Client: The target is a SpoIIAA-like protein from Actinomycetes: MLATLPDAPANVLAFRAVGSVHADDYRTVLDPAIDRVIADGGTVNLALVFGDDFDGYSFGALWQDARLESKPATSWGRIALITDHTAVAEIIHAIAFLFPCELQIFRTSAKDKAMTWASRAPERPTRTDAAP

The starting antibody Fv, numbered sequentially along each chain, is: VH: EVQLQQSGPELVQPGASVKISCKTSGYTSRRYIIHWVKQSHGKSLEWIGGIIAVIGFTSYKQSFKDKATLTVDKSSSTAYMELNSLTSEDSAVYYCATNNLDYWGQGTLVTVSA VL: DILLTQSPAILSVSPGERVSFSCRASQSVRSELHWFQQRINGSPRLLIEYASTLQSGIPSRFSGSGSGTDFTLTINSVESEDIADYYCQQDGGKVLTFGSGTKLEIK

Here is the predicted structure of the unmutated complex.
Amino acid sequence: MLATLPDAPANVLAFRAVGSVHADDYRTVLDPAIDRVIADGGTVNLALVFGDDFDGYSFGALWQDARLESKPATSWGRIALITDHTAVAEIIHAIAFLFPCELQIFRTSAKDKAMTWASRAPERPTRTDAAP
Amino acid sequence: EVQLQQSGPELVQPGASVKISCKTSGYTSRRYIIHWVKQSHGKSLEWIGGIIAVIGFTSYKQSFKDKATLTVDKSSSTAYMELNSLTSEDSAVYYCATNNLDYWGQGTLVTVSA
Amino acid sequence: DILLTQSPAILSVSPGERVSFSCRASQSVRSELHWFQQRINGSPRLLIEYASTLQSGIPSRFSGSGSGTDFTLTINSVESEDIADYYCQQDGGKVLTFGSGTKLEIK
Repeated sequence: MLATLPDAPANVLAFRAVGSVHADDYRTVLDPAIDRVIADGGTVNLALVFGDDFDGYSFGALWQDARLESKPATSWGRIALITDHTAVAEIIHAIAFLFPCELQIFRTSAKDKAMTWASRAPERPTRTDAAP
Repeated sequence: EVQLQQSGPELVQPGASVKISCKTSGYTSRRYIIHWVKQSHGKSLEWIGGIIAVIGFTSYKQSFKDKATLTVDKSSSTAYMELNSLTSEDSAVYYCATNNLDYWGQGTLVTVSA
Repeated sequence: DILLTQSPAILSVSPGERVSFSCRASQSVRSELHWFQQRINGSPRLLIEYASTLQSGIPSRFSGSGSGTDFTLTINSVESEDIADYYCQQDGGKVLTFGSGTKLEIK
């Protein structure tokens, strides 16, 4: 499931992946939250944490019916992926083309840095696979 | 409008291989997935595997990992499934379908002769 | 793998009757259960996604309900064009699975 993280910056949608993540988590949690930010005229900044309590994706989540590509490309800010799982990082890189925005992967030890980075306006950053 | 056109019927000998094609048209998104589904005569549908067209990432049902190979040719918008080491149990109609199985090809009959 | 059990194997009804198709999952798929129609010599056709969401172009006489492990497809008033096999399908597990199907016959 996708659980809302407390104490995220006010302009960052922050979630933790807990147990199995399903297509329904995208449909009922993530997608409506994104739509609300867009409807309010805001920039969508997203932080996703894949920690020790993450057990993987359902098959449906991989073939998503989430309407992420239907969102205006200009509405996207930054996406921070916070994980120590190499398999998660590889899967996310494989689907990154769905996100027409800046995406960066952080280790779980750098969670606060990731939240700060995601809260800032997009720049032309150097391409990185893992943030120092 | 999305359409999937599959290659025609195949009659093959046991032990041979066959390669089925699935040409897609009408796509507006690069994030489509092609699934392959088996239906033996008078039996239920069985998912074989899927491929994310733009990157070639594949996933297979365990029982088909050694039987089927999924590929895509991006330049022709054509997905392929190769079935190897055919037996009579592989005689079936094979479908391709997109994404959440929302669009389906017409099916390809494979008959493995005795 | 998540097993989907459909019952009954055959439904035989008169035109205009209400009919319901049952699908039970061996473990929870939440709402990640979908319904398909397959007419004789036809390809499967998606009717309902996520238990209850009717696909575009599907007649409103079709509806779906349920969550977790117990799901129902309903046709309010059966028409002759509804003669087909009906399958449930889940993608809430690690792989896709289909039910064994229920055949709809019209008297």

Consultant: All structures and outcomes here are computed predictions about the interface, not measurements.

Client: What does L:E49N+L:D91P do to affinity? In the light chain, L:E49 has no steady contact, while L:D91 lies against target F59 and G60, with a backbone hydrogen bond to G60.

Consultant: It reduces predicted affinity, and no reliable pose emerges. Proline lacks a backbone NH and may disrupt that bond, though either mutation could be responsible. The starting design remains our template, the best so far.

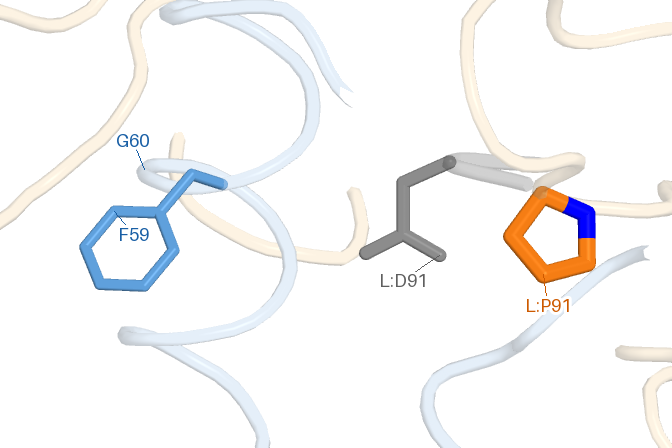
L:D91P near target F59 and G60, with the old side chain gray, the new orange and target residues blue. These views use one predicted model apiece and draw its polar contacts as dashes; the text follows the consensus of the predictions, so the two can differ.

Client: How does L:G92Y fare? This CDR-L3 glycine bonds to target H22 through its backbone.

Consultant: Far better in the prediction, so it becomes the template. Tyrosine keeps the bond and rests against H22, probably supplying surface that glycine cannot.

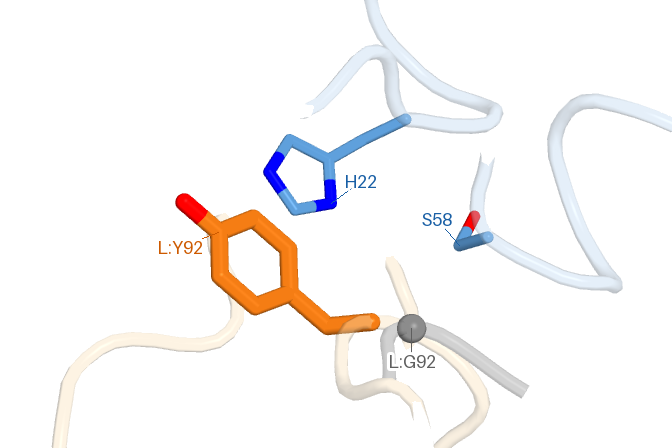
L:G92Y beside target H22 and S58.

Client: Would you keep H:N99S, in heavy-chain CDR-H3? The asparagine touches target W63.

Consultant: Drop it; predicted binding suffers badly. Serine still touches W63, but two light-chain interactions with target D24 disappear, so the shorter residue may let the binder shift.

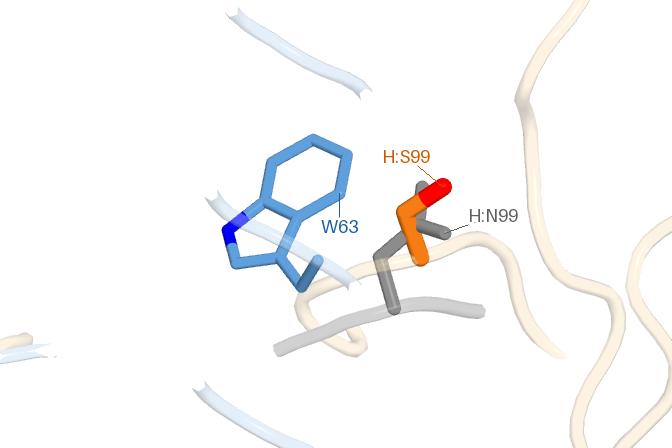
H:N99S beside target W63.

Client: Could H:I52Y+H:F57Y tighten the hold? In CDR-H2, H:I52 meets target L62 and H:F57 has no lasting contact.

Consultant: Yes, the modelled hold is tighter, and this becomes the template. Both tyrosines touch L62, and H:Y57 also reaches target F59. Together they probably cover this hydrophobic patch better.

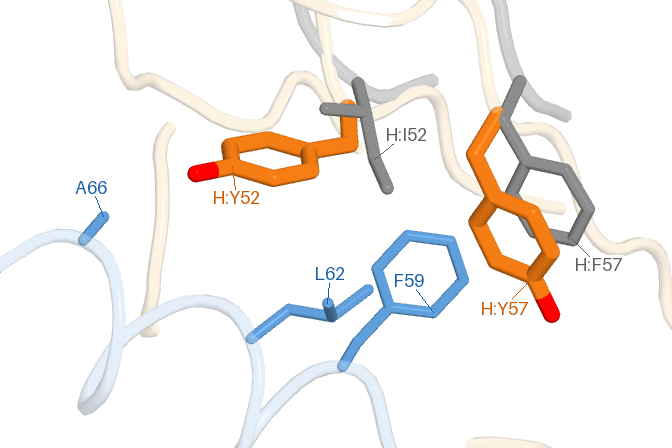
H:I52Y+H:F57Y with target F59, L62 and A66.

Client: Would L:S31A compromise the hold? This CDR-L1 serine hydrogen-bonds to target D24 and R27.

Consultant: Unlikely; the predicted hold stays similar, and the template stands. Alanine keeps only the backbone bond to D24, suggesting the hydroxyl adds little.

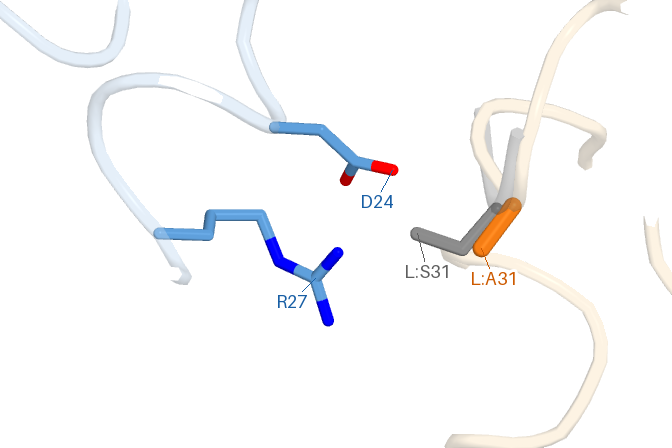
L:S31A near target D24 and R27.

Client: What does L:E32Y+L:Y92T do to affinity? L:E32 sits against target H22, A23 and D24, bonding to the backbone of the last two despite D24's like charge. L:Y92 now meets H22 with both backbone and side-chain hydrogen bonds.

Consultant: Predicted affinity falls sharply, with no dependable pose, so we discard it. Removing both the glutamate's bonds and the ring beside H22 may undo this anchor.

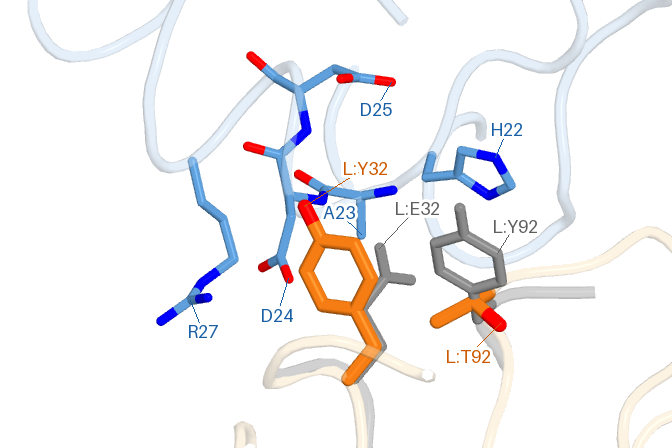
L:E32Y+L:Y92T overlaid on the template's pose, near target H22, A23, D24, D25 and R27.

Client: How does H:R30H compare? This CDR-H1 arginine has no consistent partner.

Consultant: About equally in the prediction, so the template stays. Histidine finds no partner either, which may explain the tolerance.

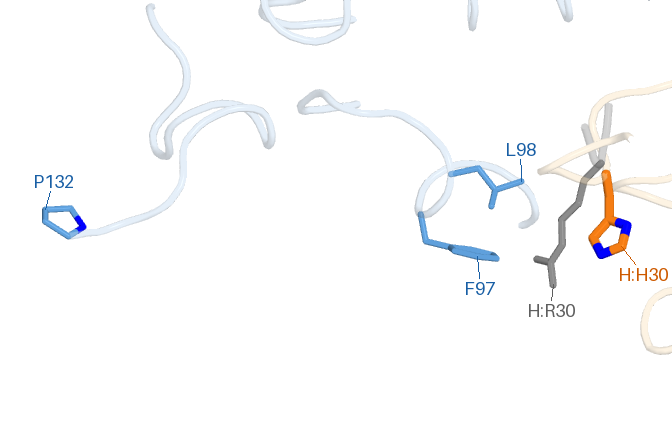
H:R30H near target F97, L98 and P132.

Client: Would you keep H:Y52I+L:Y92G? These tyrosines touch target L62 and H22, respectively.

Consultant: Drop it; computed binding is much weaker. Isoleucine misses L62, glycine retains only its backbone bond, and H:Y57 loses target F59 and L62. The rings may help seat their neighbours too.

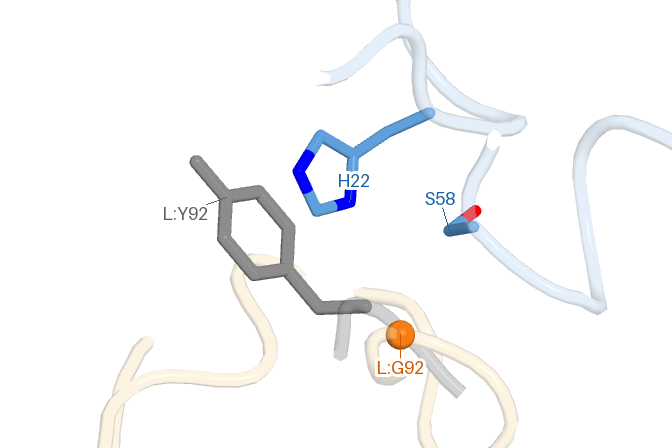
L:Y92G beside target H22 and S58.

Client: Could H:Y32L+H:G56D tighten the hold? Neither residue, in CDR-H1 and CDR-H2, steadily touches the target.

Consultant: Yes, the predicted hold tightens, making this the template. Neither replacement gains a steady contact, so contacts don't explain the improvement.

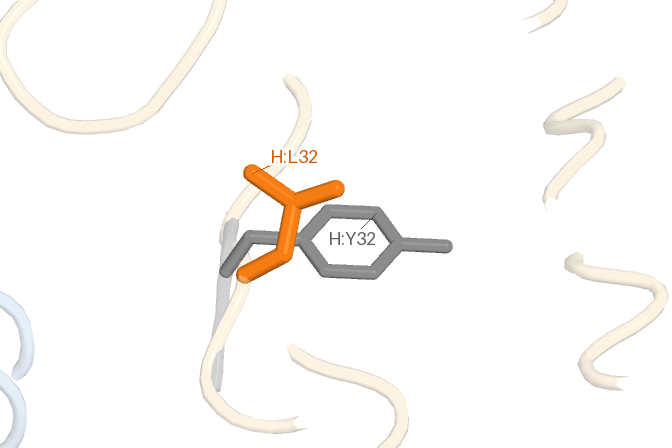
H:Y32L, with no target residue close enough to draw.

Client: Would H:R31L+L:Y92G compromise the hold? H:R31 touches target A66, forms a salt bridge with E69 and bonds to the L98 backbone. L:Y92 holds target H22.

Consultant: Yes, severely in the model, so it goes. Leucine touches A66 and L98 but cannot make the polar interactions, and glycine only grazes H22 and S58. Both losses plausibly contribute.

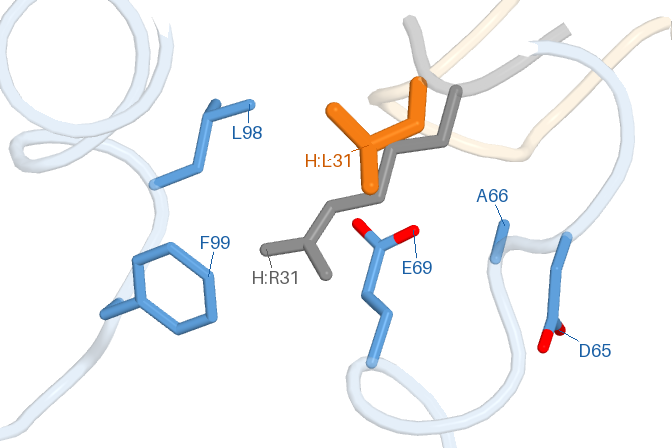
H:R31L among target D65, A66, E69, L98 and F99.

Client: What does H:Y57H+L:Y50S do to affinity? H:Y57 covers target F59 and L62. L:Y50, in CDR-L2, lies against target A23 and R27 and bonds to Q64.

Consultant: It greatly reduces predicted affinity, and the template stays. Histidine makes no steady contact and serine just brushes R27. The smaller side chains probably leave both patches exposed.

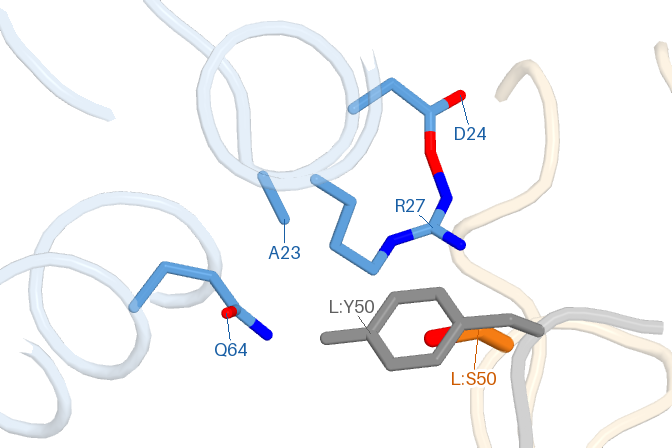
L:Y50S near target A23, D24, R27 and Q64.

Client: How does H:R31W+H:N99I fare? H:R31 pairs with target E69, and H:N99 touches target W63.

Consultant: Far worse in the prediction, so we leave it. Tryptophan touches A66 and hydrogen-bonds to E69, while isoleucine meets L62 and W63. The added hydrophobic contact may not repay the lost salt bridge, though isoleucine could itself be costly.

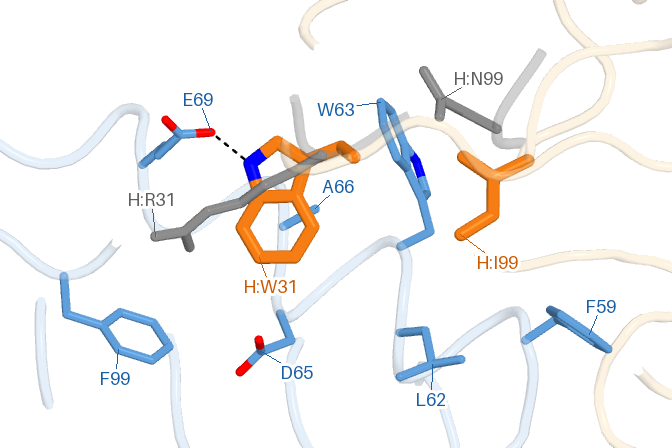
H:R31W+H:N99I with target F59, L62, W63, A66 and E69.

Client: Would you keep H:N100S+L:Y50I? H:N100 rests on target W63, and L:Y50 spans target A23, R27 and Q64.

Consultant: Drop it; modelled binding suffers greatly. Serine hardly reaches W63, and isoleucine retains only R27. Lost reach at either site could be the cause.

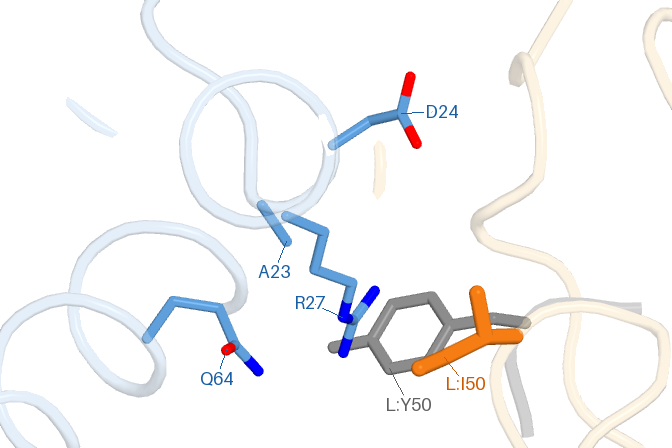
L:Y50I near target A23, D24, R27 and Q64.

Client: Could H:S59R+L:Y92F tighten the hold? H:S59 touches target F59, and L:Y92 bonds to target H22.

Consultant: No, the predicted hold is much looser, so the template stands. Arginine keeps F59 and adds a bond to the target Y57 backbone. Phenylalanine stays against H22 but loses the side-chain bond. The missing hydroxyl or arginine's bulk may be responsible.

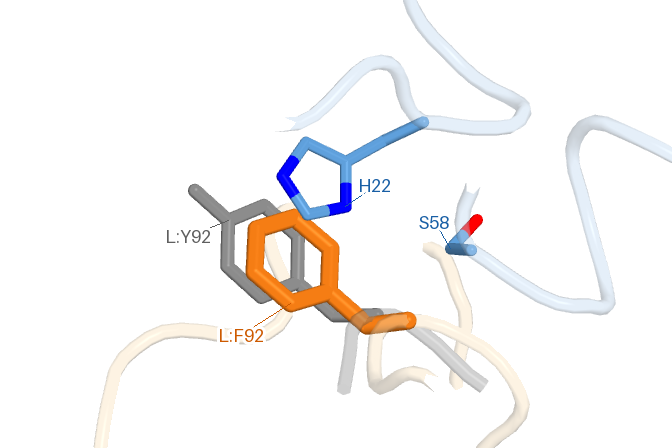
L:Y92F beside target H22 and S58.

Client: Would H:S29V+H:G50S compromise the hold? H:S29 hydrogen-bonds to target E69, and H:G50 grazes target F59.

Consultant: Yes, the computed hold weakens greatly, and we discard it. Valine cannot make the E69 bond. Serine still only grazes F59, while H:Y57 loses it, perhaps through crowding.

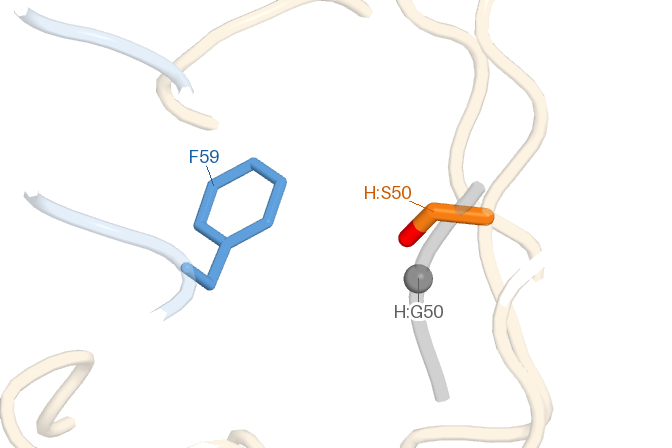
H:G50S beside target F59.

Client: What does H:R31N+H:G50I do to affinity? H:R31 engages target A66, E69 and L98, and H:G50 borders target F59.

Consultant: Predicted affinity drops steeply, and no trustworthy pose forms. Asparagine lacks arginine's charge and reach, and isoleucine may not fit where glycine sat.

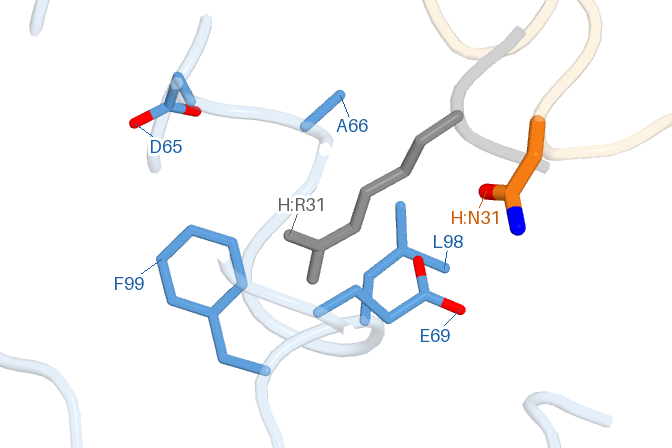
H:R31N overlaid on the template's pose, near target D65, A66, E69, L98 and F99.

Client: Which design is best overall?

Consultant: The template carrying H:Y32L+H:I52Y+H:G56D+H:F57Y+L:G92Y. It is predicted to bind far better than the start, with a confidently modelled interface: VH: EVQLQQSGPELVQPGASVKISCKTSGYTSRRLIIHWVKQSHGKSLEWIGGIYAVIDYTSYKQSFKDKATLTVDKSSSTAYMELNSLTSEDSAVYYCATNNLDYWGQGTLVTVSA VL: DILLTQSPAILSVSPGERVSFSCRASQSVRSELHWFQQRINGSPRLLIEYASTLQSGIPSRFSGSGSGTDFTLTINSVESEDIADYYCQQDYGKVLTFGSGTKLEIK

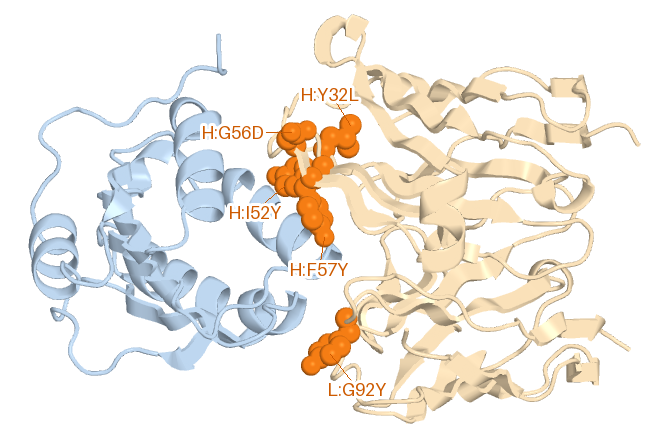
The final complex, with the target pale blue, the binder pale orange and side chains that differ from the start as orange spheres.

Client: What does this target want from a binder?

Consultant: The predictions favor covering its hydrophobic F59, L62 and W63. Tyrosines at H:52 and H:57 do so alongside H:I33, H:H35, H:W47 and L:L96, with asparagines at H:99 and H:100 against W63. Target H22 favors tyrosine at L:92, the clearest single gain.

Around that patch, they favor polar partners: arginine at H:31 and serine at H:29 for target E69, glutamate at L:32 for the A23 and D24 backbone, and tyrosine at L:50 for R27 and Q64. L:31 tolerates alanine, and H:30 tolerated histidine in an earlier template.

They disfavor shortening H:N99, and designs that replace the contacting tyrosines, remove H:R31's charge, enlarge H:G50 or put proline at L:91. Apart from H:N99S, those warnings come from paired mutations, so each position's share is uncertain.